Arg98 is the odd residue out at this site: a positive charge on a target strand, among neighbors that are mostly greasy or aromatic. The target is a YbjN domain-containing protein from bacteria. Around Arg98, its strands offer Phe62, Tyr96, Ile99, Leu100, Val101, Cys111 and Ile113. Its helices add Leu75, Leu78, Ala79, Ala82, Tyr86 and Tyr89, along with two acidic residues, Glu76 and Glu83.

The target sequence is: MPYAWDGIGKSPLTLVREELSNRYIQAREIDAHFLNYTIFVDVDENEQDLTTGVLYSNNSLFFMVDLQIECPDDLEILANVAEISYNLYLREEPFYGRILVNEGSTYYQLCHILGPSGILDPTMVSYLLDLVQKEVLEIIDVRYSQELS

The binder is an 82-residue miniprotein that meets this surface mostly with helix 2, supported by helix 3. In the starting model, binder residues Phe24, Tyr27 and Gln31 all lie against Arg98. Phe35 sits among Leu78, Ala79, Ala82 and Ile99, while Arg32 and Arg36 form salt bridges with Glu83, and Arg43 forms one with Glu76. From helix 3, Lys56 and Leu60 reach the Pro72 to Leu75 stretch.

The starting binder sequence is: MSPKELKDYYLDLFRRAKSPQEFFEIYVIFQRELFRKLKDNYRYLKENGLNAEEYKRAALEFIKKAEDKIYEIFDEKFVKNQ

Folding the sequences together gives this model.
Amino acid sequence: MPYAWDGIGKSPLTLVREELSNRYIQAREIDAHFLNYTIFVDVDENEQDLTTGVLYSNNSLFFMVDLQIECPDDLEILANVAEISYNLYLREEPFYGRILVNEGSTYYQLCHILGPSGILDPTMVSYLLDLVQKEVLEIIDVRYSQELS
Amino acid sequence: MSPKELKDYYLDLFRRAKSPQEFFEIYVIFQRELFRKLKDNYRYLKENGLNAEEYKRAALEFIKKAEDKIYEIFDEKFVKNQ
């Protein structure tokens, strides 16, 4: 049990929910450790609604974006997404992207490992939401470019 | 280095990781290297008219099995020992 999130402040998941609310984004709370919301993407008139789960577990905050790539589907796309995740790693920030294949779907997961206190700065929440959006847009742009070439 | 040799090398690194942060750093590097190699092999087979689709199916299964093992190691090191 993440003891630290019960300290002075709100739980990490509550902070995420509040920032989503501040952005007028509807979130569905599944339980105390998991919610989901939708990332809306429009690249060259190709609109997609990507279900995004947010899980707080093991002193880490996970954003899991359903890329709507049927699994198993495309090694070229997987390799390109892995390059995007590697470029994030090169920025030397405590955020780690990876590709997960689960139950016939491919997800992009962005992980932020919290410090020992388990306290999440509201400014960091805003940054994380922006980062997830940016990474997802880059992934979708790669996918669209692959389909055209 | 083959995909199996690459996986075996990185499994040793995962087992030696001292923190979740180090573990995920290793994971990002591994996934990049593995996916590049699998993609390059697939592309070679496809461009030479060989059975690239069978290779793709095997590669995706290999990825899933590797992810299962890596997750198992993570759980043993950082979840079950809390």

Both the structures and the changes in binding described here are a model's predictions; none of them has been observed in an experiment. Each design is compared with the current lead, which at first is the starting binder.

The first design carries one swap in helix 2, Gln21→Ala, and is a poorer predicted binder than the current lead. Gln21 hydrogen-bonds to the target's Tyr96 and rests on Tyr96 and Ile113. Alanine only grazes both, and Gln31 also loses its contact with Ile99. The likely reason is that alanine is too short, and has no polar group, to replace what glutamine does. The lead is unchanged.

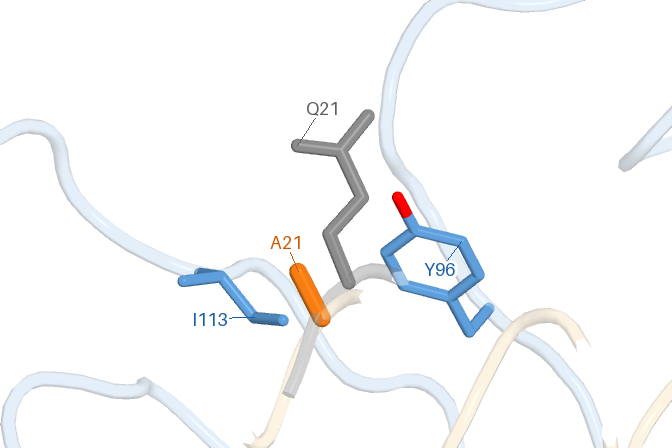
Close-up of Gln21→Ala with target residues Tyr96 and Ile113; the old side chain is gray, the new one orange and the target blue. The close-ups each come from a single predicted structure, whose polar contacts are dashed; some don't hold up in repeat predictions, and the text doesn't count them.

The second design combines Gln31→Leu, Phe35→His and Arg36→Lys in helix 2 with Lys64→Gly in helix 3. It is a far poorer predicted binder, and the lead stays. In the lead, Gln31 lies on Arg98 and Ile99 and its side chain hydrogen-bonds to the backbone of Ile99; Phe35 fills its greasy pocket; Arg36 pairs with Glu83; Lys64 hardly meets Val101. The model cannot place the new design reliably, so its contacts can't be read. Leucine cannot make glutamine's hydrogen bond, which may contribute, but the four swaps can't be separated.

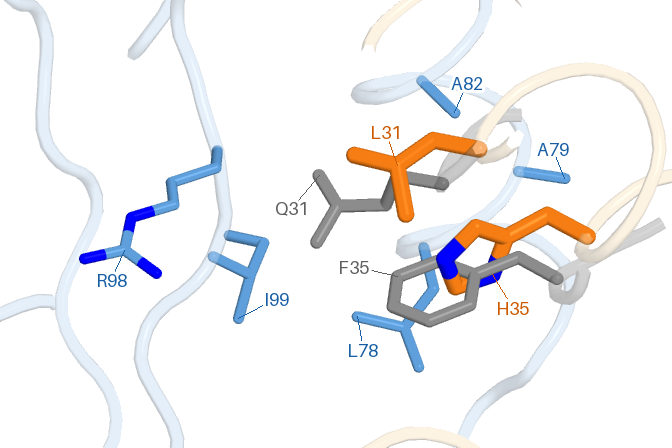
Close-up of Phe35→His and Gln31→Leu with target residues Leu78, Ala79, Ala82, Arg98 and Ile99.

Next come Gln21→Trp, Arg36→Thr and Arg43→Ala in helix 2, together with Lys56→Ile in helix 3. This design, too, is predicted to bind far more poorly than the current lead, which is kept. Before the swaps, Arg36 and Arg43 pair with Glu83 and Glu76, and the Lys56 side chain hydrogen-bonds to the backbone of Asp73 while lying against Asp73 and Leu75. Again there is no dependable placement to compare. A plausible reason is the removal of two positive charges that face acidic residues, though no single swap can be blamed.

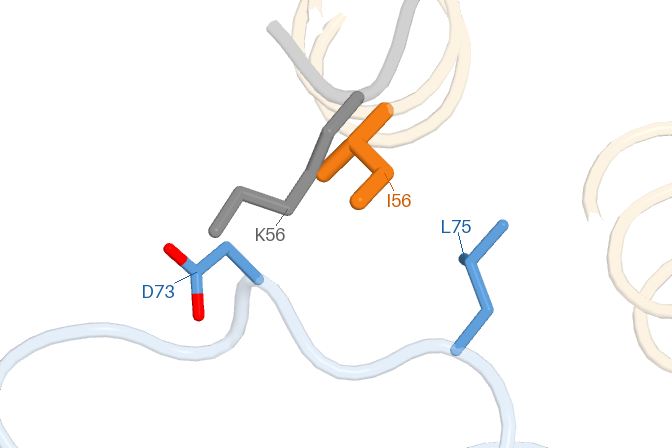
Close-up of Lys56→Ile with target residues Asp73 and Leu75.

A single swap in helix 2, Tyr27→Asn, makes a far poorer predicted binder, and the lead is again unchanged. Tyr27 lies against Arg98, whereas the smaller asparagine scarcely reaches it. The effects spread: Gln21 loses its hydrogen bond to Tyr96, Phe24 its contact with Arg98, and Phe35 its contact with Ile99. Leu38 gains Leu75 in return. Losing the bulk of tyrosine beside Arg98 probably accounts for part of the drop.

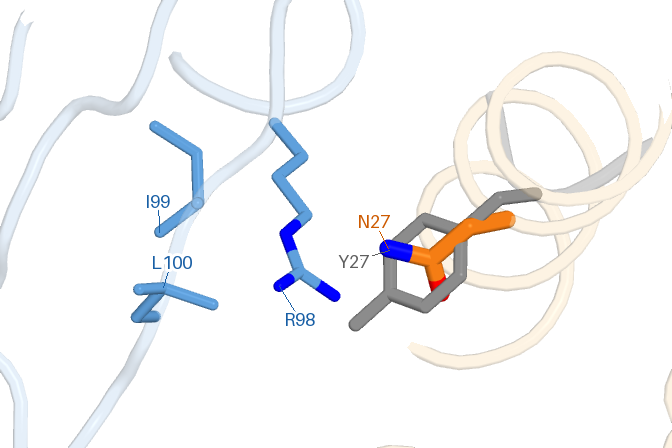
Close-up of Tyr27→Asn with target residues Arg98, Ile99 and Leu100.

In helix 3, Tyr71→Glu gives a better predicted binder and becomes the current lead. Neither tyrosine nor glutamate holds a steady contact with the target at this position. The one recorded gain is nearby, where the binder's Glu67 now rests on Leu100. That is thin evidence, and the contacts do not really explain the improvement.

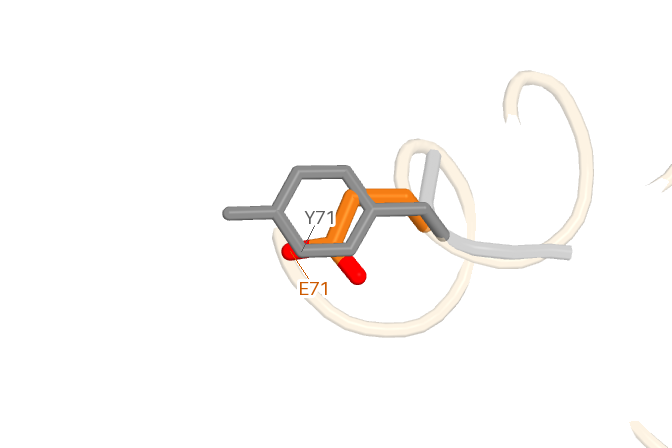
Close-up of Tyr71→Glu, where no target residue is close enough to be drawn.

The following design changes the loop near the end of the chain, Asn81→Ala, and is predicted to bind about as well as the current lead. It is not carried forward. Neither side chain holds a steady contact with the target, and no other contact changes, so a neutral result is unsurprising.

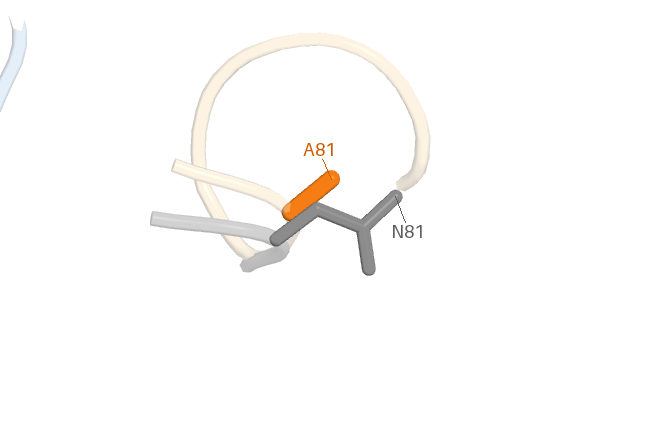
Close-up of Asn81→Ala, where no target residue is close enough to be drawn.

Four swaps arrive together in the next design: Arg32→Phe and Leu38→Phe in helix 2, Glu67→Lys in helix 3 and Gln82→Leu in the end loop. The result is a poorer predicted binder, and the lead holds. Phe32 still touches Glu83 and Tyr86 but loses arginine's salt bridge with Glu83. Phe38 gains a firm contact with Leu75. Lys67 gives up the contacts with Leu100 and Val101, including a hydrogen bond to the backbone of Val101, and Leu82 gives up those with Met1. The whole pose shifts as well: Gln21 and Phe24 leave Tyr96, while Ile29 gains Tyr86 and Leu60 gains Leu75. Swapping a charged partner of Glu83 for a neutral ring may be part of the cost, but the swaps were not tested apart.

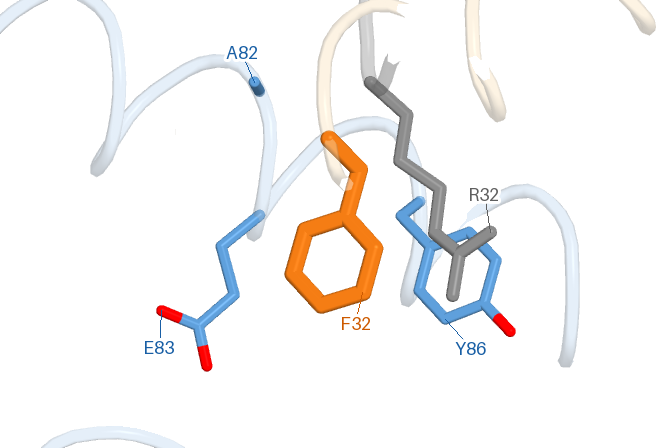
Close-up of Arg32→Phe with target residues Ala82, Glu83 and Tyr86.

Leu60→Lys, in helix 3, yields a better predicted binder and is the new current lead. Leu60 has only marginal contact with Leu75 and Leu78. Lys60 instead lies against Cys71 and Pro72, and its side chain hydrogen-bonds to the backbone of Cys71. There are losses too, as Lys56 leaves Leu75 and Ile63 leaves Val101. The gain may come from lysine's long, polar side chain, which can make a hydrogen bond that leucine cannot.

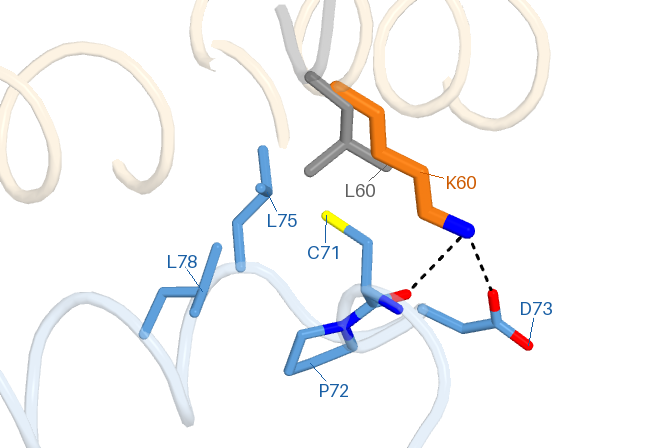
Close-up of Leu60→Lys with target residues Cys71, Pro72, Asp73, Leu75 and Leu78.

With Lys69→Glu, also in helix 3, the design is predicted to bind about as well as the current lead, which remains in place. The charge reverses, yet neither side chain has a steady target contact. Small changes elsewhere go both ways: Val28 gains Ser85 and Ile63 regains Val101, while Lys60 loses Cys71. Position 69 seems too far from the target for its charge to matter much.

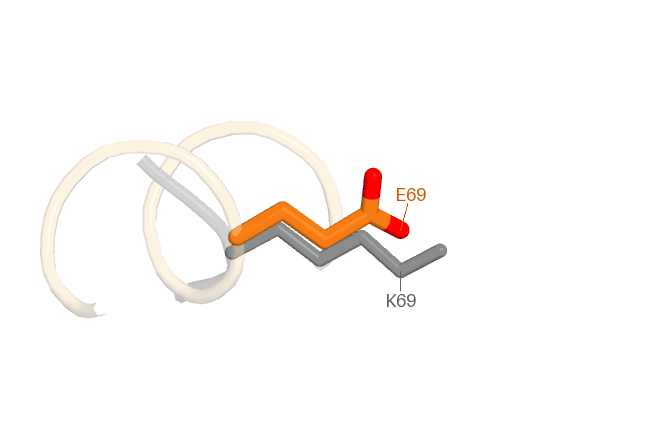
Close-up of Lys69→Glu, where no target residue is close enough to be drawn.

Lys64→Ala, on the same helix, also leaves predicted binding about level, and the lead does not change. In this lead, the Lys64 side chain hydrogen-bonds to the backbone of Val101; alanine cannot do this and only brushes Val101. Meanwhile Lys56 regains Leu75 and Ile63 regains Val101. Those gains may offset the lost hydrogen bond.

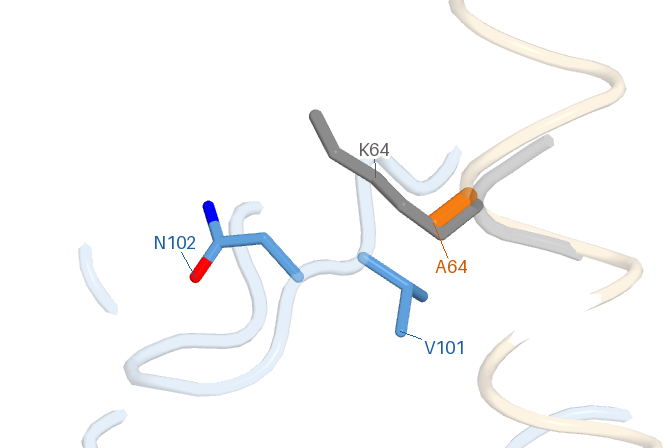
Close-up of Lys64→Ala with target residues Val101 and Asn102.

Phe35→Leu, in the middle of helix 2, makes a far poorer predicted binder, so the current lead stands. Phe35 touches Leu78, Ala79, Ala82 and Ile99; Leu35 keeps only Leu78 and Ala79. Lys56 also loses its contact with Asp73 and its hydrogen bond to that residue's backbone. Leucine is greasy too, so the likely shortfall is size: it lacks the broad ring that spans the pocket.

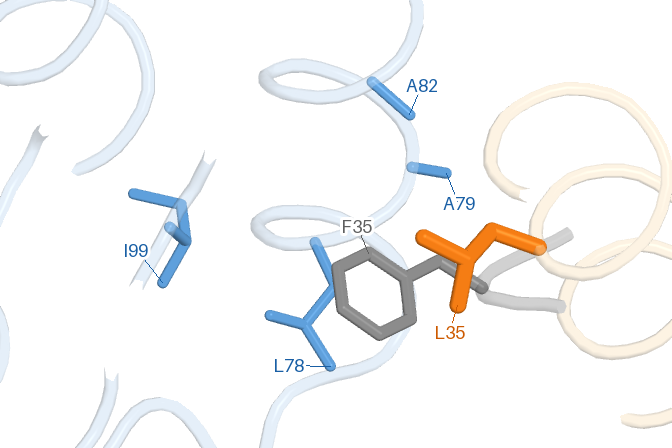
Close-up of Phe35→Leu with target residues Leu78, Ala79, Ala82 and Ile99.

The next design joins Pro20→Met, Gln31→Trp and Lys39→Tyr in helix 2 with Gln82→Tyr in the end loop. It is a far poorer predicted binder than the current lead and is set aside. In the lead, Gln31 holds Arg98 and Ile99, and Lys39 lies along Leu75, Glu76 and Ala79, while Pro20 and Gln82 make only marginal contacts. The new design has no reliable placement. Tryptophan is much bulkier than Gln31 and may not fit there, but the blame cannot be assigned.

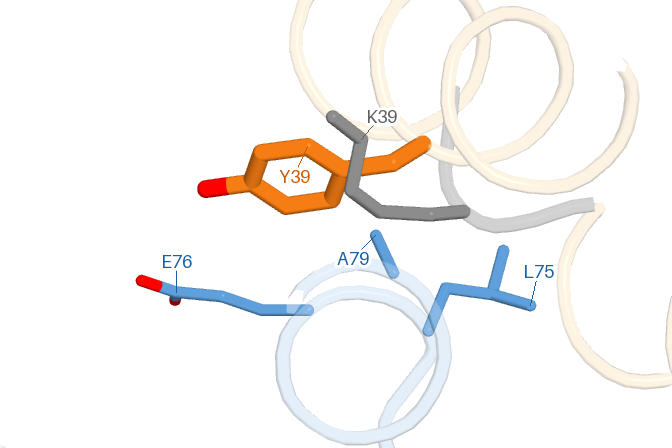
Close-up of Lys39→Tyr with target residues Leu75, Glu76 and Ala79.

Taken alone, Lys39→Arg is predicted to bind about as well as the current lead, which is retained. Arginine touches the same three target residues as lysine: Leu75, Glu76 and Ala79. Both side chains are long and positively charged, which probably explains why they are interchangeable beside Glu76.

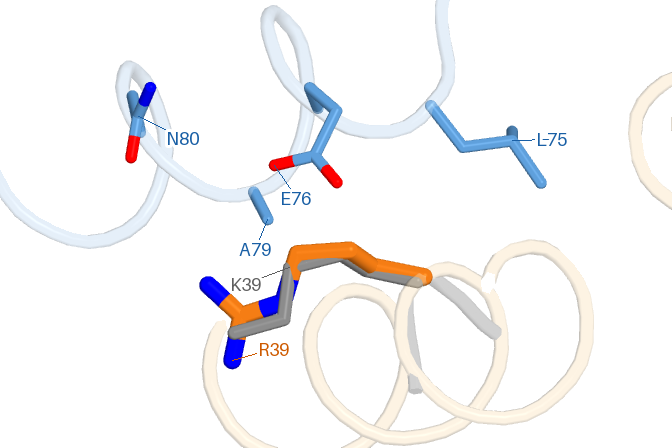
Close-up of Lys39→Arg with target residues Leu75, Glu76, Ala79 and Asn80.

Another design of four swaps has Pro20→Glu, Leu38→Phe and Arg43→Tyr in helix 2, and Glu71→Phe in helix 3. It is a far poorer predicted binder, and the lead remains. Tyr43 has a hydrogen bond to Glu76 where arginine has a salt bridge. Phe71 gains Arg98, Gln31 gains Ala82 and Lys56 gains Leu75, while Glu20 and Phe38 contribute little. Against this, Gln21 loses Tyr96 altogether and Phe24 loses Phe62. The loss of positive charge opposite Glu76 may hurt, but the design does not isolate it.

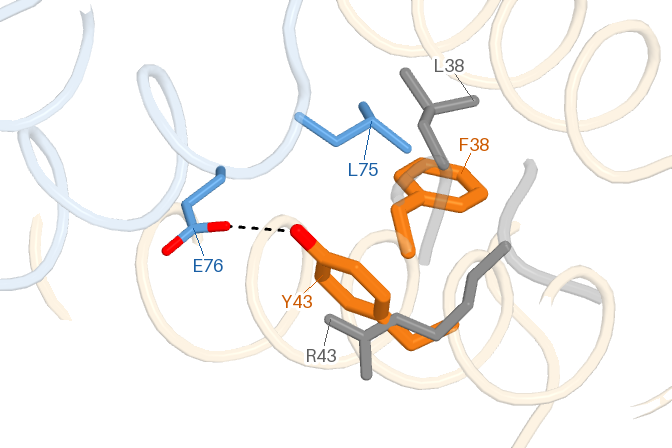
Close-up of Arg43→Tyr and Leu38→Phe with target residues Leu75 and Glu76.

Lys4→Glu in helix 1, Glu33→Val and Phe35→Tyr in helix 2, and Ile63→Val in helix 3 come next as a set. Together they give a better predicted binder, and all four enter the current lead. Positions 4 and 33 have no steady target contact before or after. Tyr35 keeps all four of phenylalanine's neighbors, and Val63 settles against Val101, which Ile63 only grazed. Leu38 gains Leu75 and Lys56 gains Pro72, while Ala59 loses Leu75. Tyrosine retains the aromatic ring, which fits with the pocket staying filled, but the credit belongs to the set.

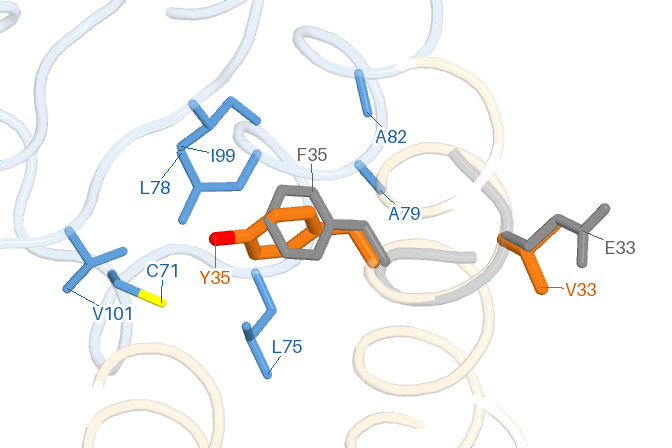
Close-up of Phe35→Tyr and Glu33→Val with target residues Cys71, Leu75, Leu78, Ala79, Ala82, Ile99 and Val101.

Leu38→Lys, in helix 2, produces a far poorer predicted binder, and the lead is kept. Leu38 now rests on the target's Leu75. With lysine, the model finds no dependable placement. A likely reason is that a charged group is a poor match for a greasy partner.

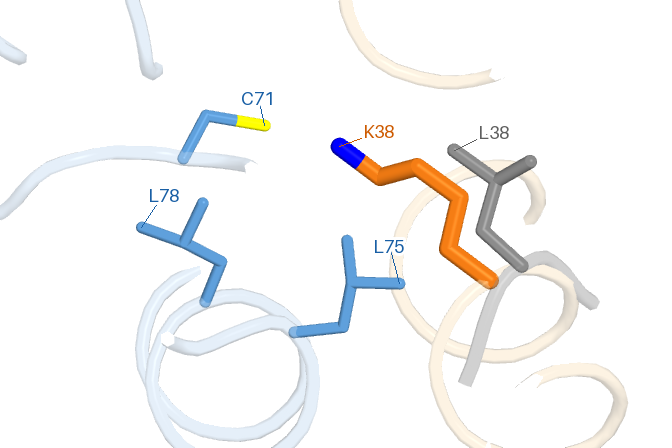
Close-up of Leu38→Lys, the variant laid onto the earlier design's pose, with target residues Cys71, Leu75 and Leu78.

Tyr27→Phe is the mildest of changes on paper, removing one hydroxyl, yet the design is a far poorer predicted binder and the lead stays. Phe27 still lies against Arg98, and the only listed loss is Lys56's contact with Pro72. The contacts do not explain so large a drop. They do suggest that an aromatic ring on Arg98 is not enough by itself.

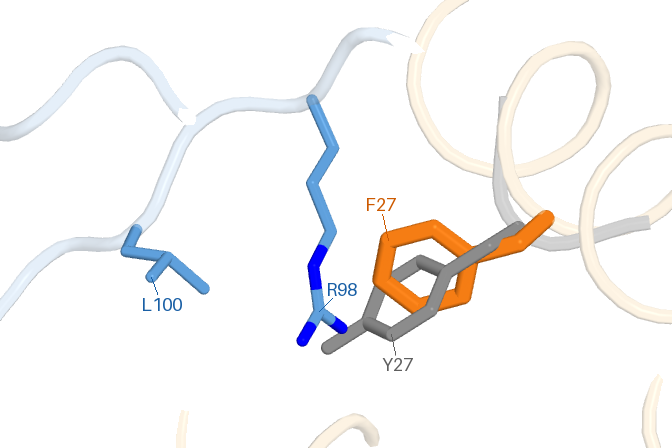
Close-up of Tyr27→Phe with target residues Arg98 and Leu100.

Tyr35→Gln returns to the pocket in helix 2 and is also a far poorer predicted binder, leaving the lead as it was. Tyr35 touches Leu78, Ala79, Ala82 and Ile99, but the glutamine design cannot be placed with confidence. Glutamine has no ring and is more polar, so it is probably a weak filler for this greasy pocket.

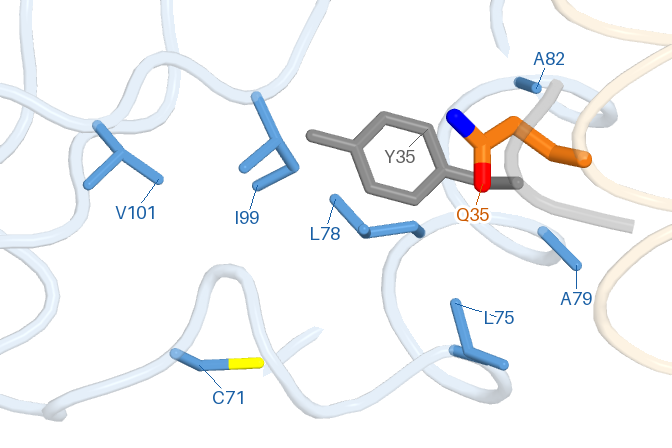
Close-up of Tyr35→Gln with target residues Cys71, Leu75, Leu78, Ala79, Ala82, Ile99 and Val101.

Val63→Tyr, in helix 3, is a poorer predicted binder than the current lead, which is unchanged. Tyr63 keeps valine's contact with Val101 and adds one with Leu78. More contact does not bring better predicted binding here. Tyrosine's extra bulk may be awkward at this position, but the contacts do not show it.

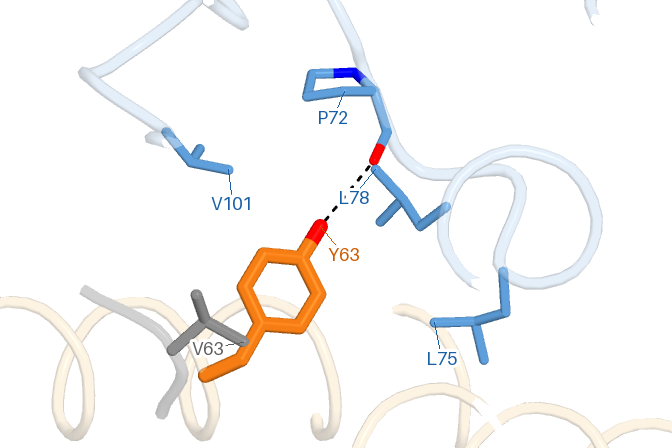
Close-up of Val63→Tyr with target residues Pro72, Leu75, Leu78 and Val101.

The best design overall is therefore the one with Lys4→Glu, Glu33→Val, Phe35→Tyr, Leu60→Lys, Ile63→Val and Tyr71→Glu, and it is a far better predicted binder than the starting design.

The final binder sequence is: MSPEELKDYYLDLFRRAKSPQEFFEIYVIFQRVLYRKLKDNYRYLKENGLNAEEYKRAAKEFVKKAEDKIEEIFDEKFVKNQ

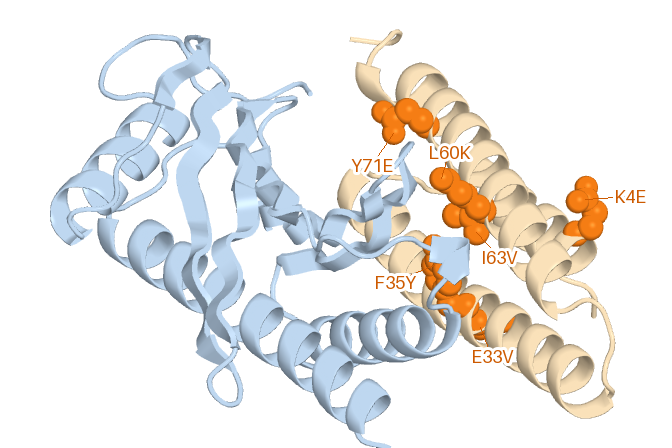
The whole final complex, with the target pale blue, the binder pale orange and the side chains that differ from the start shown as orange spheres.

What this target wants, as far as the predictions go, is a helix 2 that keeps several specific side chains in place. Position 35 needs a large aromatic: phenylalanine and tyrosine both serve among Leu78, Ala79, Ala82 and Ile99, while leucine and glutamine are strongly disfavored. Position 27 favors tyrosine beside Arg98, and even phenylalanine is a poor substitute, for reasons the contacts leave open. Position 38 favors leucine against Leu75 and should not carry lysine; phenylalanine appears only in poorer sets of swaps. Position 21 favors glutamine, which can hydrogen-bond to Tyr96, over alanine.

The acidic residues Glu76 and Glu83 call for positive partners. Lysine and arginine work equally well at position 39. Keeping arginine at 32, 36 and 43 is the cautious choice, since every design that changes one of them does worse, but always alongside other swaps. The same caution applies to Gln31, Lys56 and Glu67, whose side chains hydrogen-bond to the target's backbone.

On helix 3, the predictions favor lysine at 60, where it can reach Cys71 and Pro72, and glutamate over tyrosine at 71, though that benefit is unexplained. Valine at 63 belongs to a successful set, and tyrosine is worse there. Positions 64, 69 and 81 tolerate the single swaps tried. The main things to avoid are shrinking the aromatic at 35, putting charge against Leu75 at 38, and assuming that an added contact means better binding.